The target is the Stage 0 sporulation protein A homolog from Lachnospiraceae.

Target sequence: MSDIIIAFPNPGDSKVLRSILIKNGYSIVGVVASGAKAINLCDDIDYGIVICAYQLGDMQYMELSENINESCELLLICSPNKLNEPLSENINFLPMPFKVTELVKKVGEISDKLYYERKRKKKQTERGSKNFLTIQRAKELLIKYKKMTEPQAHKYLQSSSMKNGDTIISTAKKICLLYGGKE

Starting minibinder sequence: NPKKFGTPEQRAEEARKEVLMERYWALYFELLERGATDPDFQFLDDKTVPEMEAAIAKLEKALQ

The two are predicted to dock like this:
């Protein structure tokens, strides 16, 4: 479930959007009338949706889109006739007028996108951290059991990987298997 | 500055539009609380008075 920031100049319109989204189970982190405040709120959350008007008191939607946290998605709501150019790929759009069901569907689609991006990034970060520790362990084993210095262990991993057509992490895993049982 | 606030005619039109916008939101919230309809919502800030009145009339009819 994604956190939502509502960035609209008119408080009545903001109240309508907030009411619809709360009723549908979304958490509203903030309701603001300026892009600067929306940007600040985005810096405090990881995966959020900024729902905005075409024009805020201090900026238009495009400047807002360029300055929000990359982990946040932008949803623009405006009349299509205000758009002079195609929207960039990173801007989601809901044309006005809209029905409650259309708003909820669009927000749900964006929320699902953020959920899968969050899971993919977490998995990639965990893999990167695990790989670093495996390489360090392989070097420690080479130093201990093969009497290498650290530079020698480093070079050994690189040379063995090139010789076998393997990644350094694959070579390191093989070394951990070979020597890890002798502990 | 008088130009920042507009002429008396411009101020009267803006006050009229504010009244119409408040009525539109009130009607829309009433429809939302009924829960049985899926009414269109639109932002009125760039609409003419006749366009605002037409949008209001549509919501009034939906509440009947």
């Amino acid at each position: 479930m994604s956190d939502i920031i509502i960035a609209f100049p008119n408080p009545g319109d903001s109240k309508v959007l907030r009411s619809i989204l709360i009723k549908n189970g979304y958490s509203i982190v903030g309701v603001v009338a300026s892009g600067a405040k929306a940007i600040n709120l985005c810096d405090d959350i990881d995966y959020g949706i900024v729902i905005c008007a075409y024009q805020l008191g201090d900026m238009q939607y495009m400047e807002l889109s360029e300055n929000i946290n990359e982990s946040c998605e932008l949803l623009l709501i405006c009349s299509p006739n205000k758009l002079n150019e195609p929207l960039s790929e990173n801007i989601n759009f809901l044309p006005m007028p809209f029905k409650v069901t259309e708003l909820v569907k669009k927000v749900g689609e964006i929320s699902d996108k953020l959920y899968y991006e969050r899971k993919r990034k977490k998995k990639q970060t965990e893999r990167g951290s695990k790989n670093f520790l495996t390489i360090q362990r392989a070097k420690e084993l080479l130093i201990k059991y093969k009497k290498m210095t650290e530079p020698q262990a480093h070079k050994y991993l690189q040379s063995s990987s090139m010789k076998n057509g393997d990644t350094i992490i694959s070579t390191a895993k093989k070394i951990c298997l070979l020597y890890g049982g002798k502990e | 500055n008088p130009k920042k606030f507009g002429t008396p005619e411009q101020r009267a039109e803006e006050a009229r539009k504010e009244v119409l916008m408040e009525r539109y939101w009130a009607l829309y919230f009433e429809l939302l609380e009924r829960g049985a309809t899926d009414p269109d919502f639109q932002f009125l800030d760039d609409k003419t008075v006749p366009e605002m009145e037409a949008a209001i009339a549509k919501l009034e009819k939906a509440l009947q």

All structures and binding outcomes described here come from computational prediction, and none has been measured.

The first mutant of the binder combines Tyr28→Phe + Asp38→Glu + Pro39→Trp + Phe43→Tyr, and is expected to reduce affinity sharply. In the parent, Tyr28 rests on target Val16, Asp38 hydrogen-bonds to the target at Val100 and Thr101, and Pro39 lies at the edge of the interface. Phe43 sits against target Phe8, Asp13, Ile77 and Met96, a largely nonpolar patch that might accommodate a hydroxyl poorly. The mutant cannot be placed reliably on the target, however, and no single replacement can be blamed.

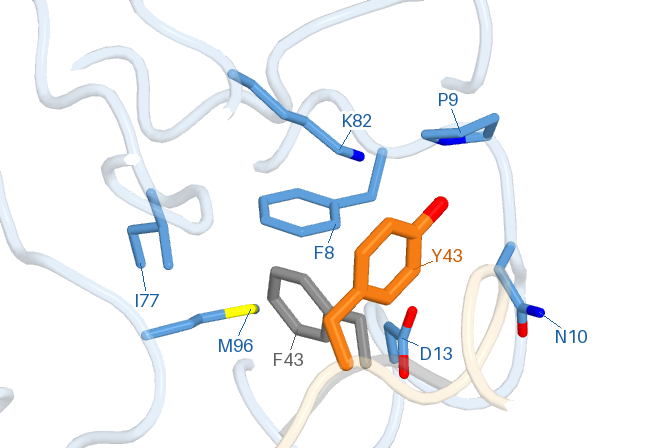
Phe43→Tyr near target Phe8, Asp13, Ile77 and Met96, with the old side chain in gray, the new one in orange and target residues in blue. Each close-up shows one of several predicted models, with close polar atoms joined by dashes; a bond that most other predictions lack is treated as absent in the text.

For Glu33→Asp, the predicted effect is strongly negative. Glu33 lies in the binder's first helix and only grazes target Lys23, so its contacts do not explain the loss, and the mutant has no dependable bound structure. Aspartate keeps the charge but is less favorable in a helix, which may contribute.

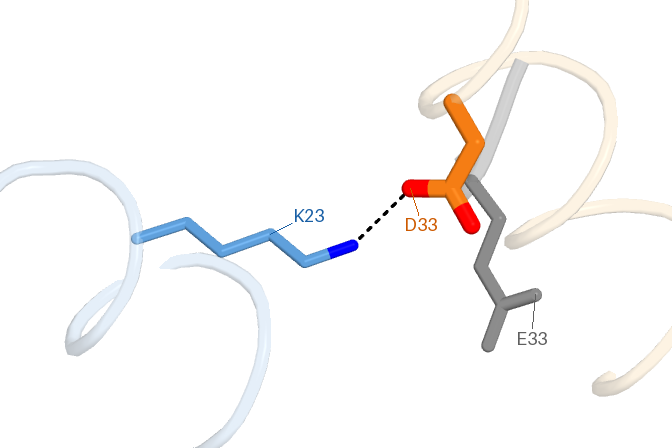
Glu33→Asp beside target Lys23.

Asp38→Glu, now made alone, is expected to reduce affinity. From the binder's loop, Asp38 packs against target Lys99 and Thr101 and hydrogen-bonds to the backbone of Val100 and Thr101 and to the Thr101 side chain. An extra methylene could push the carboxylate out of register in this parent, though the mutant's position is too uncertain to confirm that.

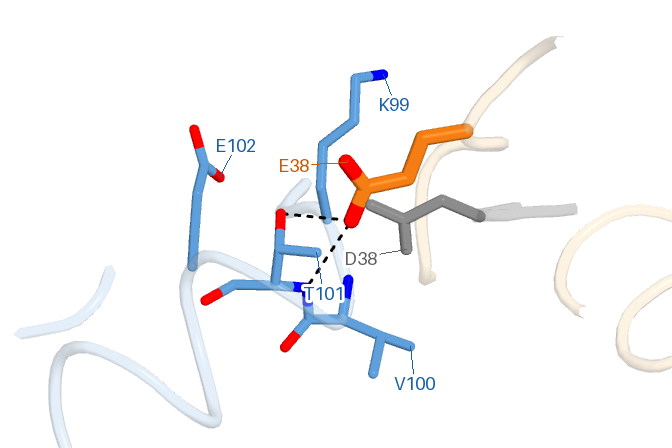
Asp38→Glu near target Lys99, Val100, Thr101 and Glu102.

Gln42→Thr has a large negative predicted effect. The parent's glutamine, in the same loop, lies against target Pro97, whereas the mutant finds no well-defined binding mode. Threonine is shorter and branches close to the backbone, so it may either miss the proline or disturb the loop.

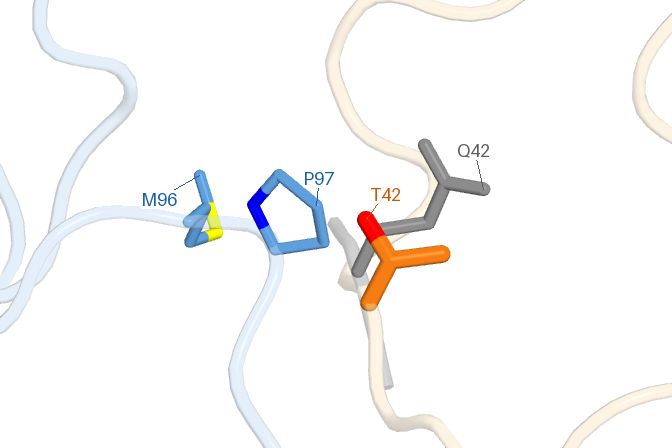
Gln42→Thr beside target Met96 and Pro97.

Glu18→Gln is expected to enhance affinity. Neither side chain makes a lasting contact with the target from this position in the first helix, so direct interactions do not account for the gain. Removing a negative charge may act indirectly on the binder's structure or electrostatics. This mutant becomes the parent.

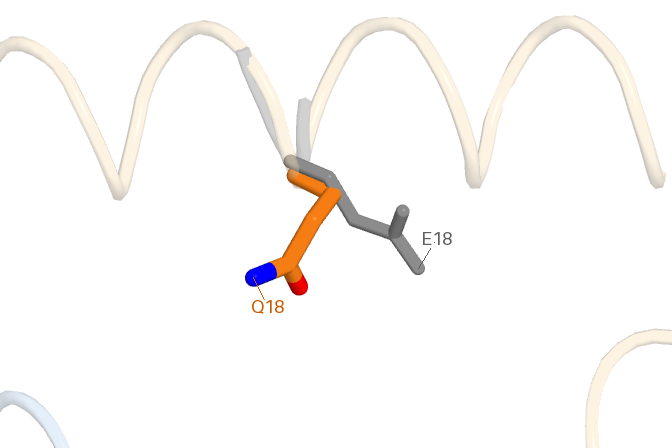
Glu18→Gln, with no target residue close enough to be drawn.

With Trp25→Asn, predicted affinity falls steeply. In the first helix, Trp25 covers target Asn10 and Gly12 and hydrogen-bonds to Asp13, while asparagine only packs on Val16. Binder Gln42 also leaves target Pro97, and a new salt bridge from binder Glu33 to target Lys23 does not compensate. Asparagine can donate hydrogen bonds, but it is probably too short to reach Asp13 from here.

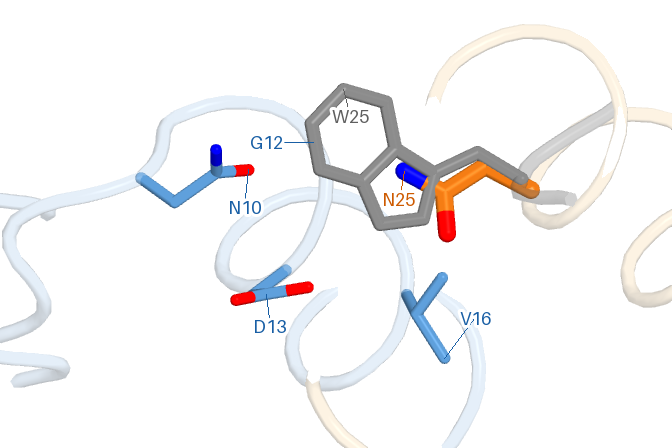
Trp25→Asn among target Asn10, Gly12, Asp13 and Val16.

The predicted effect of Leu32→Met is negative. Both residues pack from the first helix onto target Ile20, but the backbone hydrogen bond between position 32 and target Lys23 disappears. Binder Asp38 gains contacts with target Lys99, Val100 and Thr101 without offsetting the loss. Branched leucine may seat the helix against this nonpolar surface better than flexible methionine does.

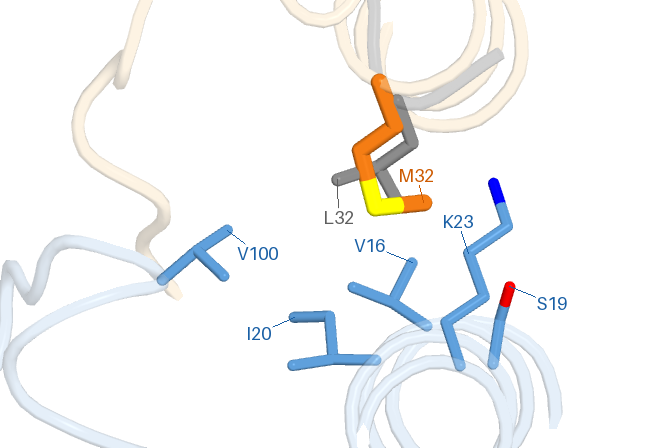
Leu32→Met near target Val16, Ile20 and Lys23.

Leu32→Val + Asp38→Glu + Asp40→Asn + Phe43→Pro is expected to reduce affinity greatly. No trustworthy complex emerges, so the causes must be inferred from the parent. Valine shortens the side chain that meets target Ile20, asparagine removes the charge that pairs with target Lys99, and proline replaces the ring on the target's Phe8 and Met96 patch while constraining the loop. Their contributions, and that of Glu38, cannot be separated.

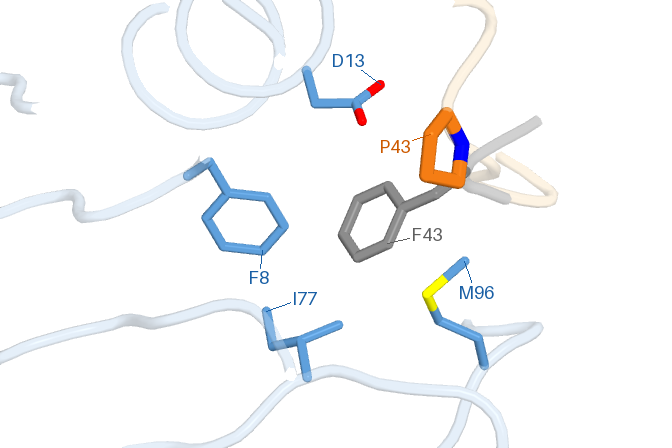
Phe43→Pro near target Phe8, Asp13, Ile77 and Met96.

Gln42→Met also has a strongly negative predicted effect. Gln42 packs on target Met96 and Pro97 in this parent, and a nonpolar side chain of similar length might seem a natural fit, yet the mutant docks in no convincing way. Since methionine and threonine both fare badly, reach alone is unlikely to be the explanation. The polar tip of glutamine may matter too.

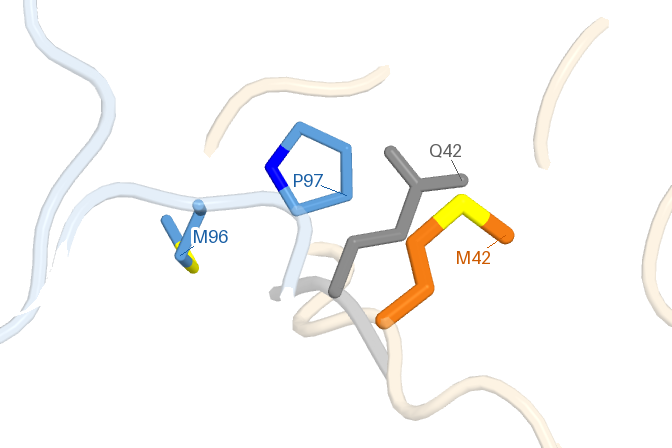
Gln42→Met beside target Met96 and Pro97.

Asp40→Glu is expected to enhance affinity. The loop residue keeps its packing on target Pro97 but gives up its salt bridge with Lys99. Nearby, binder Asp38 trades a backbone hydrogen bond to Lys99 for packing on that residue and hydrogen bonds to the backbone of target Val100 and Thr101. Binder Leu32 and Phe41 lose their packing on target Ile20 and Asp13, respectively. These mixed changes offer no clear explanation, although the longer side chain may let the loop settle better. Glu40 is carried forward.

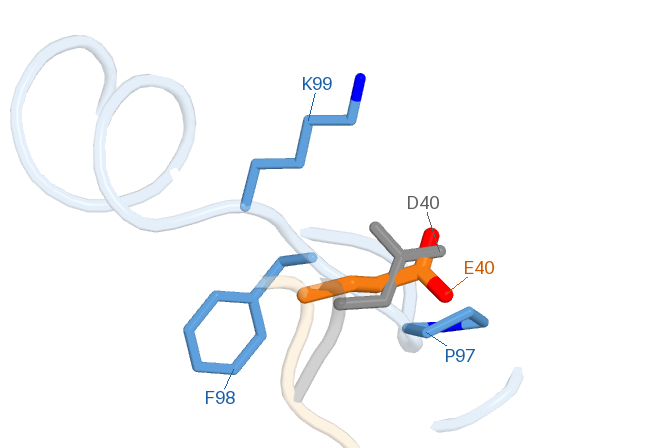
Asp40→Glu beside target Pro97, Phe98 and Lys99.

For Trp25→Gln + Phe29→Leu + Phe41→Tyr + Phe43→Leu, the predicted effect is positive. Gln25 hydrogen-bonds to target Asn10 as well as Asp13 and packs on Gly12 and Val16, so this position evidently does not require a ring. Tyr41 keeps the packing on target Val16 and Phe98 and the backbone hydrogen bond to Phe98, while adding packing and a hydrogen bond to Asp13.

The two leucines cover less than the rings they replace. Leu29 retains target Lys15 and Val16 but not Ser19, and Leu43 retains target Phe8, Asp13 and Met96 but not Ile77 or Phe98. Binder Leu32 returns to target Ile20 and Lys23, Glu40 reaches target Phe98, and Asp38 lets go of its partners. Better polar pairing around the target's Asn10 and Asp13 is a plausible source of the gain, but the credit belongs to the set, and all four replacements enter the parent.

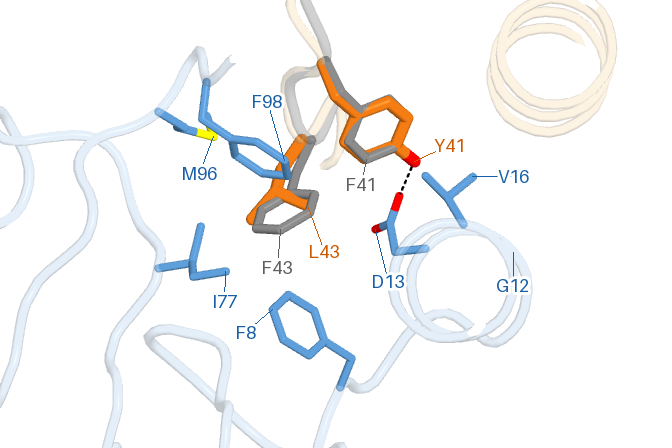
Phe41→Tyr + Phe43→Leu near target Phe8, Asp13, Val16, Met96 and Phe98.

Met21→Gln + Gln25→Ser + Asp38→Tyr + Asp45→Trp is expected to reduce affinity by a wide margin. Gln21 gains a hydrogen bond to target Asn10, but Ser25 touches only Gly12, abandoning the hydrogen bonds to Asn10 and Asp13. Tyr38 finds no steady partner. Trp45 packs on target Tyr54 and Lys82 in place of a salt bridge to Lys82, and binder Asp46 loses its bridge to that lysine too. Binder Gln42 leaves target Pro97, and Glu40 approaches the like charge of target Glu102. The lost polar interactions probably outweigh the new contacts, though no replacement is isolated.

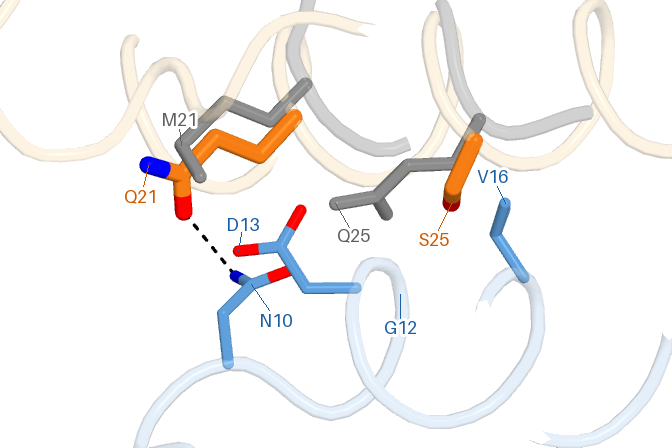
Gln25→Ser + Met21→Gln near target Asn10, Gly12, Asp13 and Val16.

Leu43→Val leaves predicted affinity about the same. The smaller valine still meets target Asp13 and Met96 but no longer reaches Phe8. Along the binder's loop, Glu40 releases target Phe98 and Lys99 as Asp38 engages Lys99, Val100 and Thr101. The patch seems not to need complete filling, and the parent keeps Leu43.

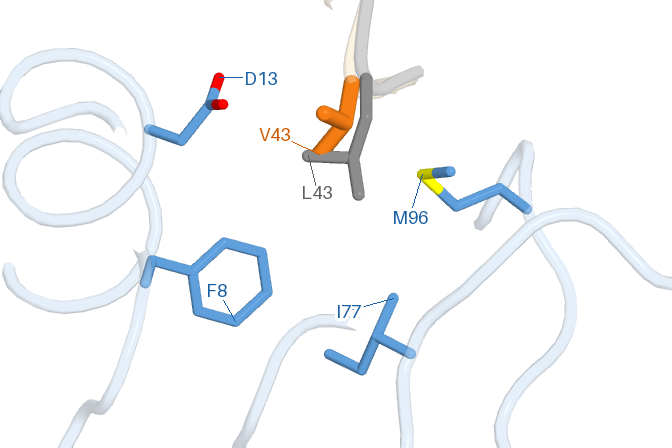
Leu43→Val near target Phe8, Asp13, Ile77 and Met96.

The predicted effect of Phe5→Asn + Thr37→Lys + Pro39→Val + Leu43→Phe is neutral. Position 5 has no steady target contact, and positions 37 and 39 only brush the target around Lys99, before and after replacement. Phe43 recovers target Ile77 and Phe98, and binder Gln42 adds target Met96. This broader packing brings no net benefit, which suggests that size at position 43 matters little, unless the other replacements mask a gain. The parent is retained.

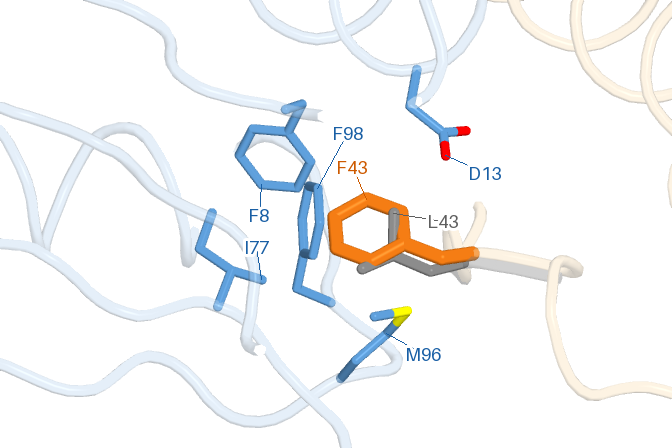
Leu43→Phe near target Phe8, Asp13, Ile77, Met96 and Phe98.

Gln42→His is expected to make little difference to affinity and is not adopted. Histidine packs on target Met96 as well as Pro97. The binder's Asp38 engages the target, while Leu32 loses its hydrogen bond to target Lys23 and Glu40 loses target Phe98. Like glutamine, histidine combines reach with a polar end, which may be why it is tolerated. Threonine and methionine were tested in earlier parents, however, so the comparison is imperfect.

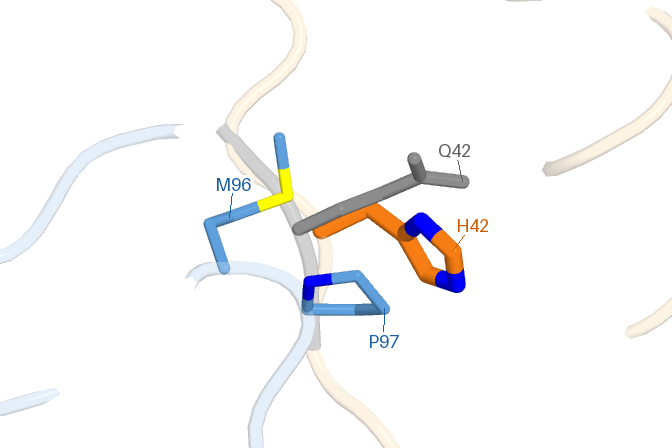
Gln42→His beside target Met96 and Pro97.

With Leu29→Gln, predicted affinity is essentially unchanged. Glutamine stays on target Val16 and exchanges packing on Lys15 for a hydrogen bond to Ser19. Again, binder Asp38 gains contacts as Glu40 leaves target Phe98. The mix of polar and nonpolar groups on this part of the target helix appears to suit either side chain, and Leu29 remains.

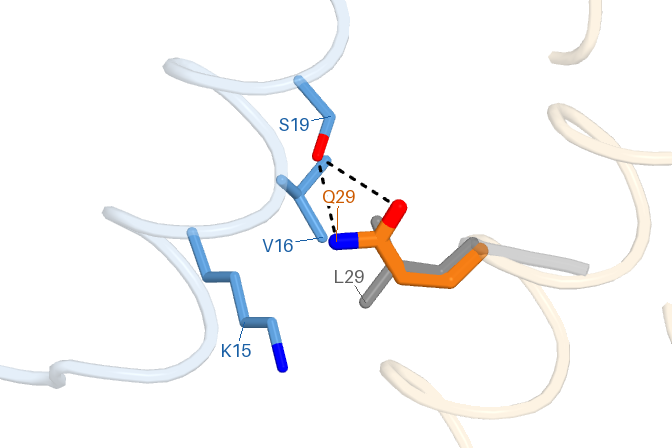
Leu29→Gln near target Lys15, Val16 and Ser19.

Asp38→Glu, made in the current parent, has a negligible predicted effect. Here Asp38 only skims target Lys99, and the longer glutamate forms a salt bridge with it, to no evident advantage. The same replacement was unfavorable in the starting design, where aspartate held a close set of hydrogen bonds. Its cost therefore seems to depend on what the aspartate is already doing. Asp38 stays.

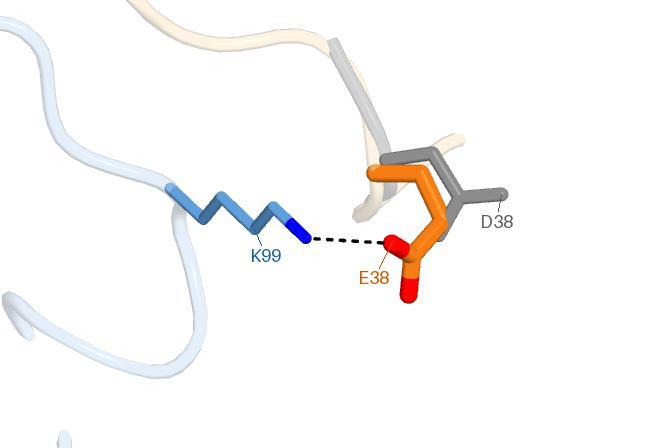
Asp38→Glu beside target Lys99.

Tyr41→Ala is expected to reduce affinity. Alanine preserves the backbone hydrogen bond and some packing with target Phe98, but loses the packing on Asp13 and Val16 and the hydrogen bond to Asp13. Binder Leu32 and Glu40 also lose contacts, while Asp38 gains some. Backbone pairing alone appears to be less effective than pairing supported by a side chain that spans from the target's loop to its helix. Tyr41 is kept.

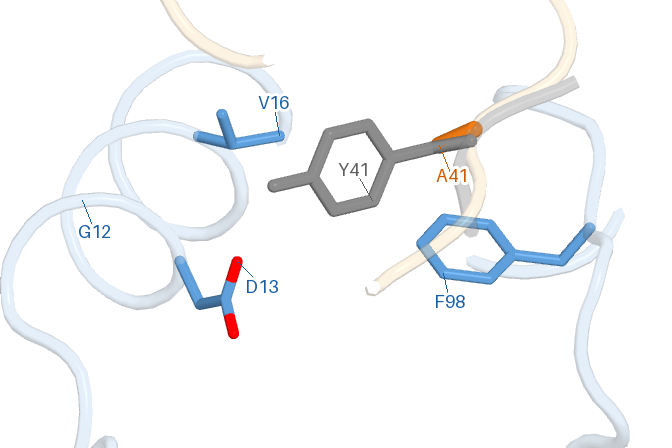
Tyr41→Ala near target Gly12, Asp13, Val16 and Phe98.

The best design overall carries Glu18→Gln + Trp25→Gln + Phe29→Leu + Asp40→Glu + Phe41→Tyr + Phe43→Leu. It ranks far above the starting design in predicted binding, and its interface is modelled with confidence.

Final minibinder sequence: NPKKFGTPEQRAEEARKQVLMERYQALYLELLERGATDPEYQLLDDKTVPEMEAAIAKLEKALQ

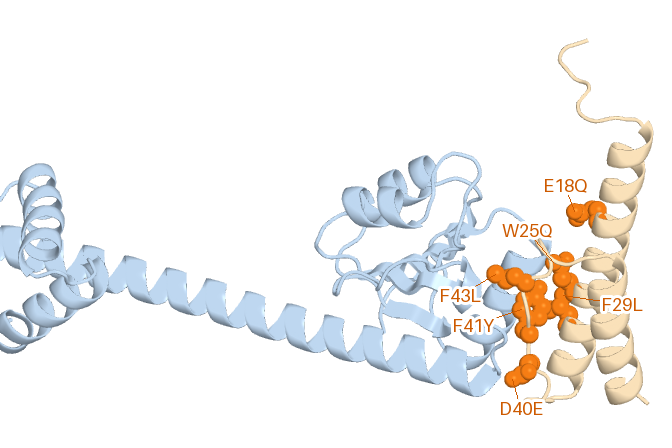
The final complex, with the target in pale blue, the binder in pale orange and the side chains that differ from the start as orange spheres.

The predictions favor a binder that lays a helix along the target's Gly12 to Lys23 stretch and a loop along Met96 to Lys99, with both converging on Asp13 and Val16. Binder position 25 does well with a hydrogen-bond donor long enough to reach target Asp13, such as glutamine or tryptophan. Position 41 favors an aromatic residue between target Val16 and Phe98, with its backbone paired to Phe98 and, as tyrosine, a hydrogen bond to Asp13. Binder Tyr28 and Leu32 cover target Val16 and Ile20, while position 29 accepts leucine or glutamine.

In the binder's loop, the predictions prefer glutamate to aspartate at position 40 and allow glutamine or histidine at 42, both positions lying against target Pro97. Position 43 accepts nonpolar side chains of several sizes on target Met96. Asp45 and Asp46 complement target Lys82, though neither was tested alone. Away from the interface, glutamine is preferred to glutamate at binder position 18.

The predictions disfavor short side chains at binder positions 25 and 41, methionine at 32, aspartate at 33, and threonine or methionine at 42. They also give little reason to pursue added contacts for their own sake, since those that Asp38 makes with the target appear in better, worse and unchanged mutants alike.